Q: The target is a 3-keto-disaccharide hydrolase domain-containing protein from Chloroflexota, possibly just one domain of it, and the binder is a 91-residue minibinder.

Target sequence: MNRLRWLLPLLLLALAASACQSYRIADLLTQSGDALFKDDFSDPTSGWARSVSSSGAMDYFGGGFRIWVDTTDYDLWSTPGLNFRDVRIETDVYMIGGPFENRFGLLCRYRDARDYYFFIISSDGYYGIGKLSGGLRSLLGQTMMAYSPAITQGVAINHLRADCVGETLTLYVNGQPVGMAQDADLPDGDVGLLAGTFEQPGTDAVFDNFVVIKP

Starting binder: MSSRILEIEVIRIEENALYIESEYEDYPEPIIYKAIADDDMDEDGVEVEVLDPDSGEELAVYNLNSPGLPDYHKVAIKFRLIKHGFLPPVR

Backbone model:
């Protein structure tokens, strides 16, 4: 019997254990308020998913990151390919085209295209906190998007902050808390950016100064 | 048909001003703006000159928040001013 055949399973187990230890060690070495990740989008090789299709485009644009959605009732999103547990996410978002009945914002606890939390605003002054679960989109703690005077409507700039801390999901717009929801389904995953459409195509948004902070 | 920003480029940087070439869906030609920053980083103090692309001559002057500037043009200019540190981030 070849002794080398018995060593391969142990090596694979050691590699998996090392990955788990690295994640836990990084969490222990950071303090509340530390920046876990920053991107000002000045480097177009910084790792965000990019695409061009009949449904729209996602790419670096003018020193930011652009998501343009050219299909009705549709979302596009990009992630930097990382993994987090508790996060505070911040970005600036510029509405640069399309209808005011739109959606754009942040995501956290992203596992795949079917499972993540999202935080959105619309250019007509509404917000939502929700999830995809098994590919099904739903809002959390609300039946429809809700109005907030904190949102700067129209062709405008908004600052978004999403806190994904334990089971609590909180959205801030322009420094004001606008909504909160509770959900226990997704404990960790990636962060990201999204934009989407309702009945009219053409949502076009640029994001900048993306930061992930340890809460 | 809604308008939108098609392209934004800073073509020149001065100590207190940006030269921004931008394209908009409802304008057939690029527009060159010289945005002159405010010393206190107050957007109400920012002047915006429209420049002739061939001669560089000033064709018009606006305050950044003037109703005479289309909203897409204001957002394009603000984006680049914030990016280059001539305006503070939105809070």
């Amino acid at each position: 019997m070849n002794r080398l055949r018995w060593l391969l399973p142990l090596l694979l187990l050691a590699l998996a254990a090392s990955a788990c230890q690295s994640y836990r060690i990084a969490d222990l070495l950071t303090q509340s308020g530390d920046a876990l990740f920053k991107d000002d989008f000045s480097d177009p090789t910084s790792g965000w998913a990019r695409s061009v299709s009949s449904s729209g485009a996602m790419d670096y644009f003018g020193g930011g990151f652009r998501i343009w959605v050219d299909t009705t009732d549709y979302d596009l999103w990009s992630t930097p390919g990382l993994n987090f547990r508790d996060v505070r996410i911040e970005t600036d978002v510029y509405m640069i085209g399309g209808p005011f009945e739109n959606r754009f914002g942040l995501l956290c606890r992203y596992r795949d295209a079917r499972d993540y939390y999202f935080f959105i605003i619309s250019s007509d002054g509404y917000y939502g906190i929700g999830k995809l679960s098994g590919g099904l989109r739903s809002l959390l703690g609300q039946t429809m998007m809700a109005y907030s005077p904190a949102i700067t409507q129209g062709v405008a700039i908004n600052h978004l902050r999403a806190d994904c801390v334990g089971e609590t999901l909180t959205l801030y717009v322009n420094g004001q808390p606008v909504g909160m929801a509770q959900d226990a389904d997704l404990p960790d995953g990636d962060v990201g950016l999204l934009a989407g459409t309702f009945e009219q195509p053409g949502t076009d948004a640029v994001f900048d100064n993306f930061v992930v902070i340890k809460p | 048909m809604s308008s939108r920003i098609l392209e934004i480029e800073v073509i020149r940087i001065e100590e207190n001003a940006l030269y921004i070439e931008s394209e908009y869906e409802d304008y057939p030609e690029p527009i060159i703006y010289k945005a002159i920053a405010d010393d206190d980083m107050d957007e109400d103090g920012v002047e915006v000159e429209v420049l002739d692309p061939d001669s560089g001559e000033e064709l018009a002057v606006y305050n950044l928040n003037s109703p005479g500037l289309p909203d897409y043009h204001k957002v394009a200019i603000k984006f680049r001013l914030i990016k280059h540190g001539f305006l503070p981030p939105v809070r």

What is the site like?

A: It spans strands and loops. The target offers aromatic and aliphatic side chains such as Phe61, Tyr94, Ile96 and Val155, exposed backbone around Gly62, and the acidic Asp204 and Asp208. The binder meets them mainly with its N-terminal segment and the helix containing Phe79. Every structure here, and every rise or fall in binding, is a computed prediction without experimental confirmation.

Q: What does Tyr27Glu do to the binder?

A: Computed binding goes up. Neither residue makes steady contact with the target from this binder loop, so contacts do not explain the gain. This design becomes the parent sequence, the one that later mutations build on and are compared with.

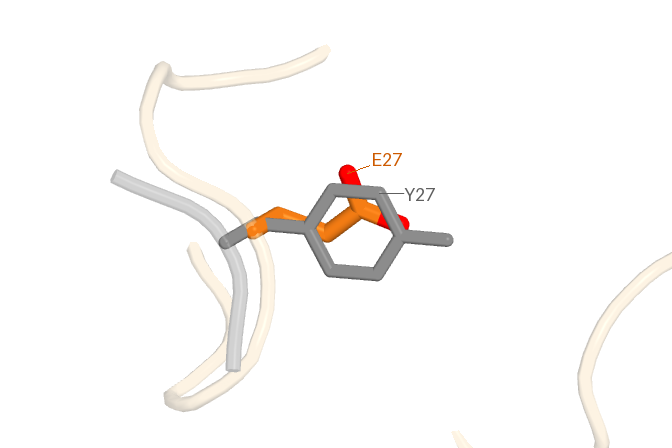
Tyr27Glu, with no target residue near enough to draw; close-ups show the old side chain in gray, the new in orange and target residues in blue. Only one of the repeated predictions is pictured each time, with dashes for its possible hydrogen bonds; the description keeps to bonds found in a majority of the models.

Q: How about Phe79Gln, in the helix?

A: The modelled interface deteriorates. The phenyl ring lies against the target's Gly62, Tyr94, Val206 and Asp208. Glutamine keeps the Tyr94 contact and hydrogen-bonds to the Gly62 backbone, but probably cannot replace the ring's broad nonpolar surface. The binder's Ile5 also trades its backbone hydrogen bond with target Ile96 for one with Arg66. Phe79 stays.

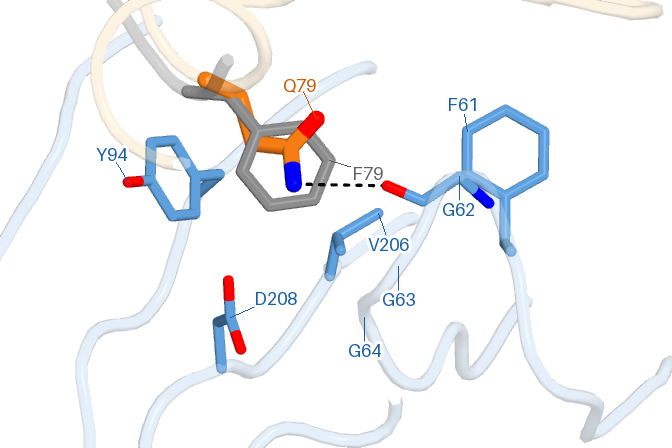
Phe79Gln among target Phe61, Gly62, Gly63, Gly64, Tyr94, Val206 and Asp208.

Q: And Glu7Gly, in the first strand?

A: It is favored by the calculation and joins the parent sequence. Glutamate and glycine both only graze the target's Phe61. The binder's Arg80 now rests against target Gly62, so a small shift in fit may contribute, though the cause is unclear.

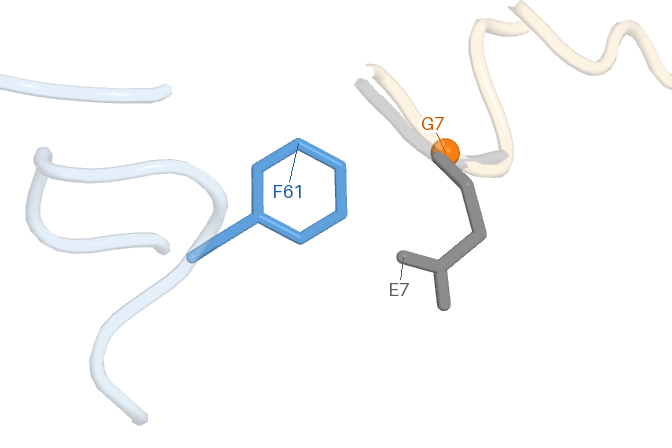
Glu7Gly beside target Phe61.

Q: What happens with Glu58Leu?

A: Computed binding stays about level, and the mutation is not kept. This loop position has no lasting target contact with either side chain. The binder's Arg80 stops resting against Gly62, apparently at little cost.

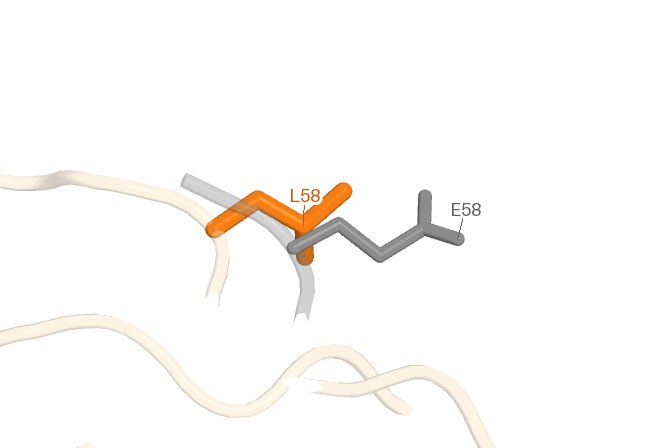
Glu58Leu, with no target residue close enough to show.

Q: What about reversing a charge with Arg12Glu?

A: The modelled interface is essentially unchanged. Neither side chain engages the target from this spot on the first strand, which may be why either charge is tolerated. The parent keeps Arg12.

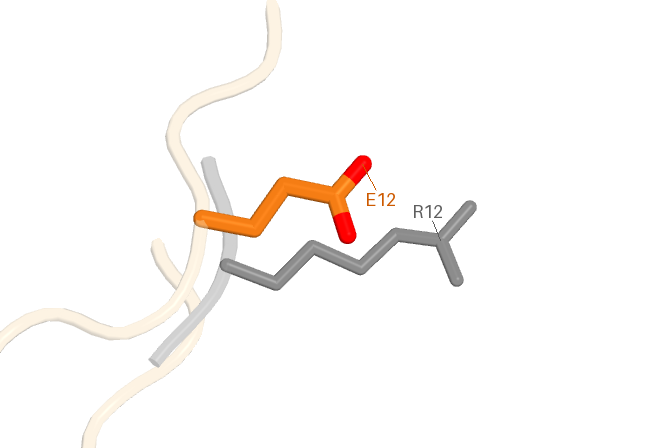
Arg12Glu, with no target residue in drawing range.

Q: How does Arg4Lys fare?

A: This design is expected to be a weaker binder, so it is set aside. In the N-terminal loop, arginine forms a salt bridge with target Asp204 and a hydrogen bond to the Gly202 backbone. Lysine keeps the bridge, and both sit near the like-charged Arg66, but the hydrogen bond disappears. Arginine's longer, forked end seems better able to serve both partners.

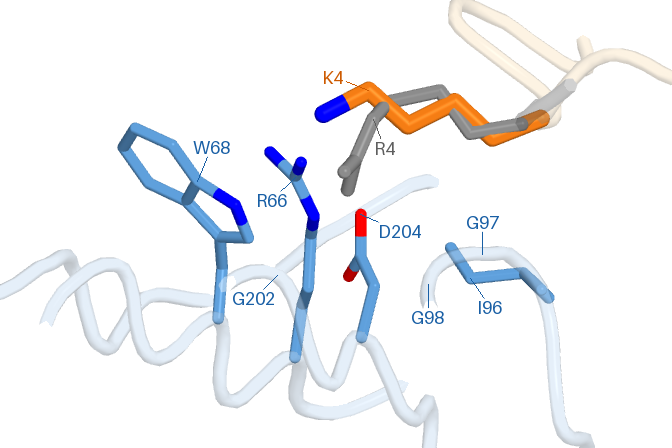
Arg4Lys with target Arg66, Trp68, Ile96, Gly97, Gly98, Gly202 and Asp204.

Q: And Val75Ile, in the helix?

A: The calculation has no real preference. Valine nestles against the target's Tyr94, Val155 and Ala156, and isoleucine also reaches Ile157. The patch appears to accept either branched nonpolar residue without rewarding the extra carbon. Val75 remains.

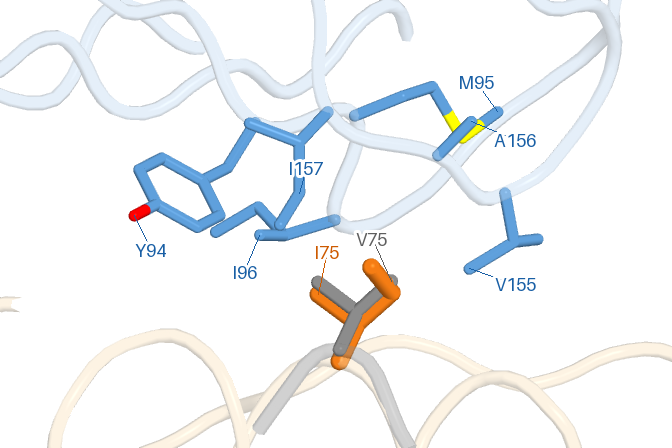
Val75Ile against target Tyr94, Met95, Ile96, Val155, Ala156 and Ile157.

Q: What do Phe79Tyr and Ile82Met do together?

A: The design is far less likely to bind, by the model, and both are dropped. Tyrosine hydrogen-bonds to the target's Asp208 and the backbone of Gly62, Gly63 and Gly64, but loses phenylalanine's contact with Val206. Further along the helix, methionine leans on target Ile157, which isoleucine only brushed. Burying a hydroxyl may cost more than its bonds repay, but the two mutations' effects cannot be separated.

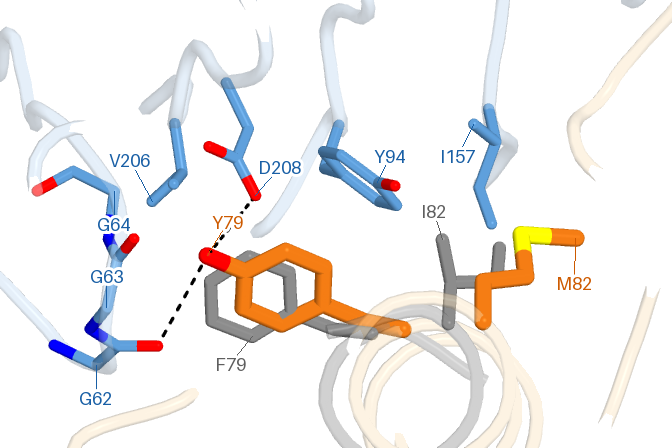
Phe79Tyr and Ile82Met with target Gly62, Gly63, Gly64, Tyr94, Ile157, Val206 and Asp208.

Q: What about Lys34Tyr with Arg80His?

A: The modelled interface improves, and both enter the parent sequence. Position 34, in the third strand, has no steady target contact before or after. In the helix, histidine preserves arginine's hydrogen bond to the target's Gly62 backbone while giving up the packing against that residue. These contacts do not account for the gain, and neither mutation can be credited alone.

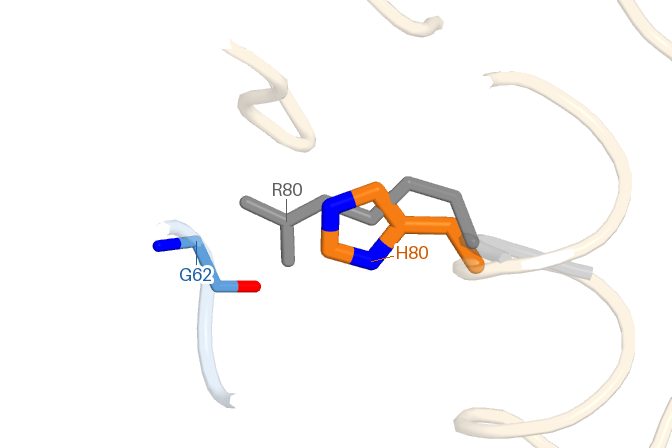
Arg80His next to target Gly62.

Q: What does Ile8Ser do?

A: Computed binding goes down sharply. From the first strand, isoleucine lies against the target's Phe61; with serine, the model finds no reliable placement for the binder. A small polar side chain is probably a poor partner for that aromatic ring. Ile8 is retained.

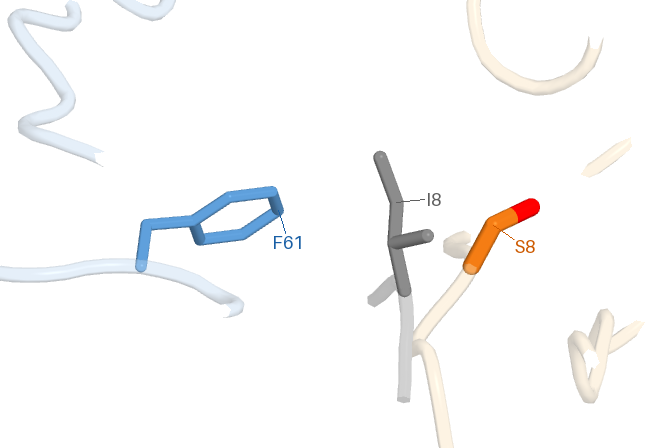
Ile8Ser near target Phe61, with the variant laid onto the parent's pose.

Q: And Gly45Ala?

A: The design is about as likely to bind as its parent, by the model. Neither residue holds a target contact from this loop. The binder's Val90 picks up a contact with target Asp92, to no evident benefit, and Gly45 stays.

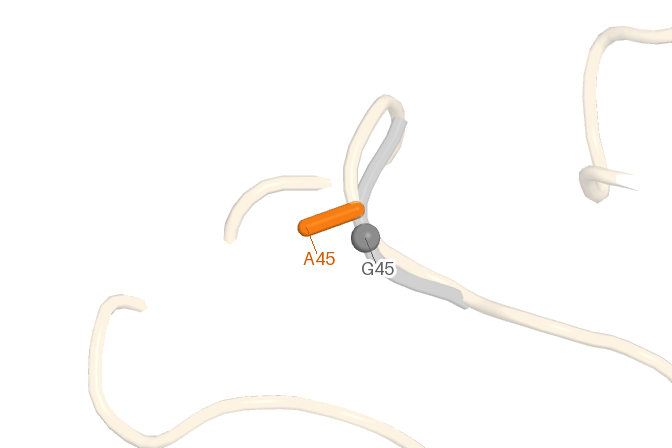
Gly45Ala, with no target residue near enough to appear.

Q: How does Ile8Ser fare alongside Asn63Gly?

A: The pair is strongly disfavored by the calculation and is discarded. Serine only skims the target's Phe61 and Gly62, where isoleucine sat firmly against Phe61. The binder's position 63, in the fifth strand, stays off the interface. Ile8Ser alone gives a large predicted loss, so it is the likely cause.

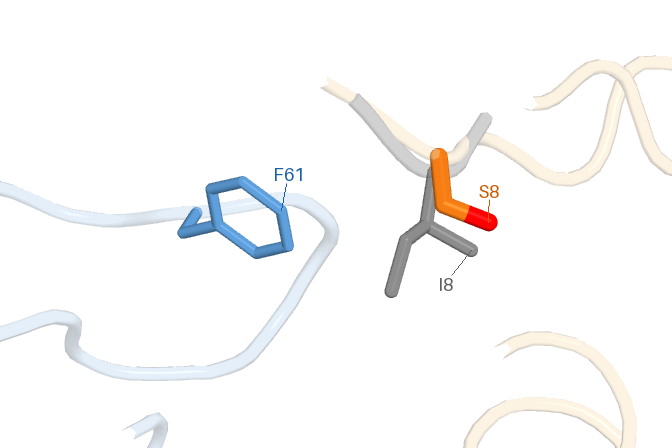
Ile8Ser beside target Phe61.

Q: What happens with Ala76Leu, in the helix?

A: A weaker binder is expected, so Ala76 stays. Alanine has no steady target contact, whereas leucine reaches Ile96. Meanwhile the binder's Ile5 swaps its backbone bond with Ile96 for one with Arg66, and Arg4 loses both its Gly97 contact and its Asp204 salt bridge. The added bulk seems to displace the N-terminal loop.

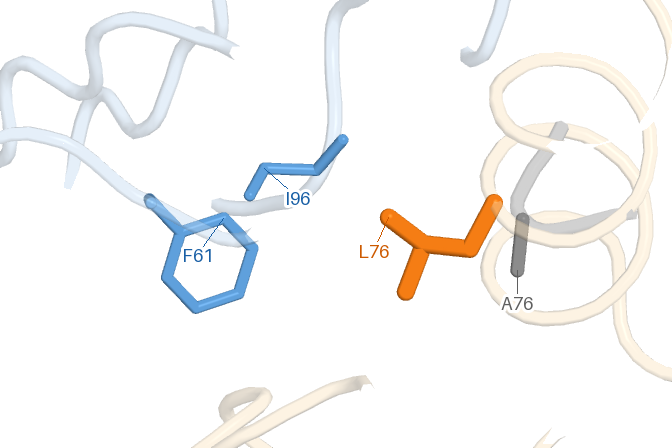
Ala76Leu with target Phe61 and Ile96.

Q: And Ile8Ser with Asp71Glu?

A: The modelled interface deteriorates severely, and neither mutation is kept. In the parent, Ile8 meets target Phe61 and the helix residue Asp71 meets Val155; this design has no trustworthy pose to compare. Ile8Ser does as much alone, so the effect of the longer acid remains unknown.

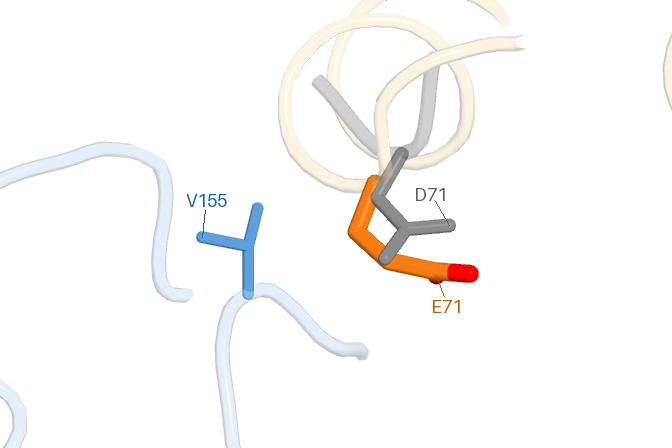
Asp71Glu near target Val155.

Q: What about Ile8His with His73Glu?

A: Computed binding goes down, and the parent stands. Histidine still contacts target Phe61, and helix position 73 engages the target in neither form. The binder's N-terminal segment rearranges, however: Ile5 and Leu6 form backbone hydrogen bonds to Arg66, while the Ile5 bond to Ile96 and the Arg4 contacts with Gly97 and Asp204 vanish. A more polar, differently shaped residue at position 8 could be responsible, though His73Glu may contribute.

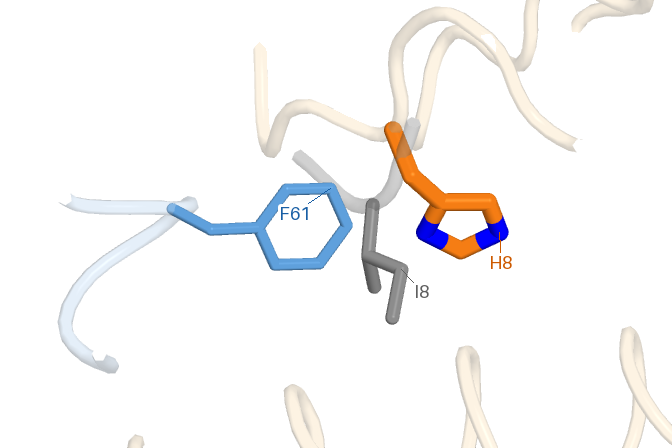
Ile8His beside target Phe61.

Q: What do Arg4Tyr and Phe79Asn do?

A: By the model, binding becomes much less likely, and both are rejected. No dependable pose emerges. Tyrosine lacks the charge that Arg4 offers target Asp204, and asparagine lacks the ring that Phe79 spreads over Tyr94, Val206 and the Gly62 region. Either loss could matter, and their shares are unknown.

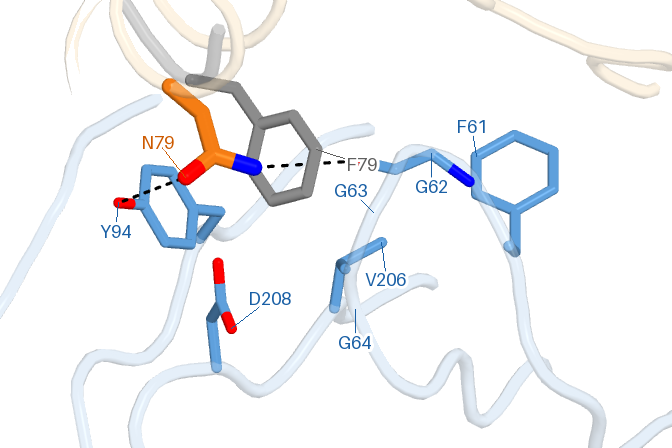
Phe79Asn among target Phe61, Gly62, Gly63, Gly64, Tyr94, Val206 and Asp208.

Q: Which design comes out best overall?

A: The one carrying Tyr27Glu, Glu7Gly, Lys34Tyr and Arg80His. It is expected to be a much stronger binder than the starting design, and its interface is predicted with confidence.

Final binder: MSSRILGIEVIRIEENALYIESEYEDEPEPIIYYAIADDDMDEDGVEVEVLDPDSGEELAVYNLNSPGLPDYHKVAIKFHLIKHGFLPPVR

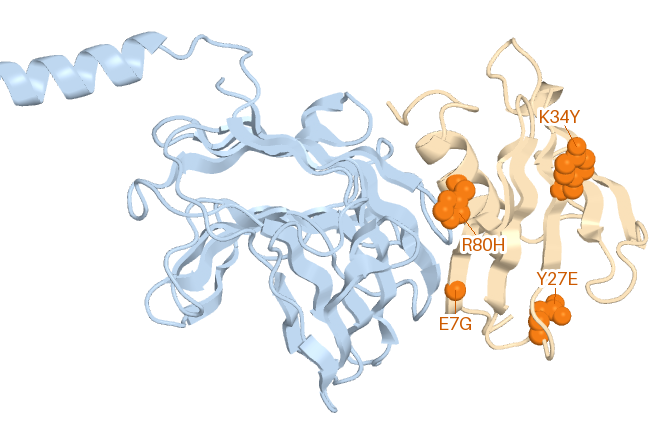
The final complex, with the target pale blue, the binder pale orange and side chains that differ from the start as orange spheres.

Q: What does this target want from a binder?

A: The predictions favor phenylalanine at binder position 79, covering target Tyr94, Val206 and the backbone from Gly62 to Gly64; a nonpolar residue such as isoleucine at 8 against Phe61; and arginine at 4, reaching both Asp204 and Gly202. Position 75 takes valine or isoleucine, 76 does better small, and histidine at 80 keeps the hydrogen bond to Gly62.

Other contacts persist, though no mutation probes them alone. The binder's Ile5 and Tyr72 meet target Ile96, Asp71 meets Val155, Lys78 and Val90 meet Ile157, and Lys83 forms a salt bridge with Asp208.

The predictions argue against polar replacements at 8 and 79, even ones that add hydrogen bonds, and against bulk that unseats the N-terminal loop. They favor preserving those contacts while varying positions at the rim or away from the site, where the computed gains arise without a clear explanation.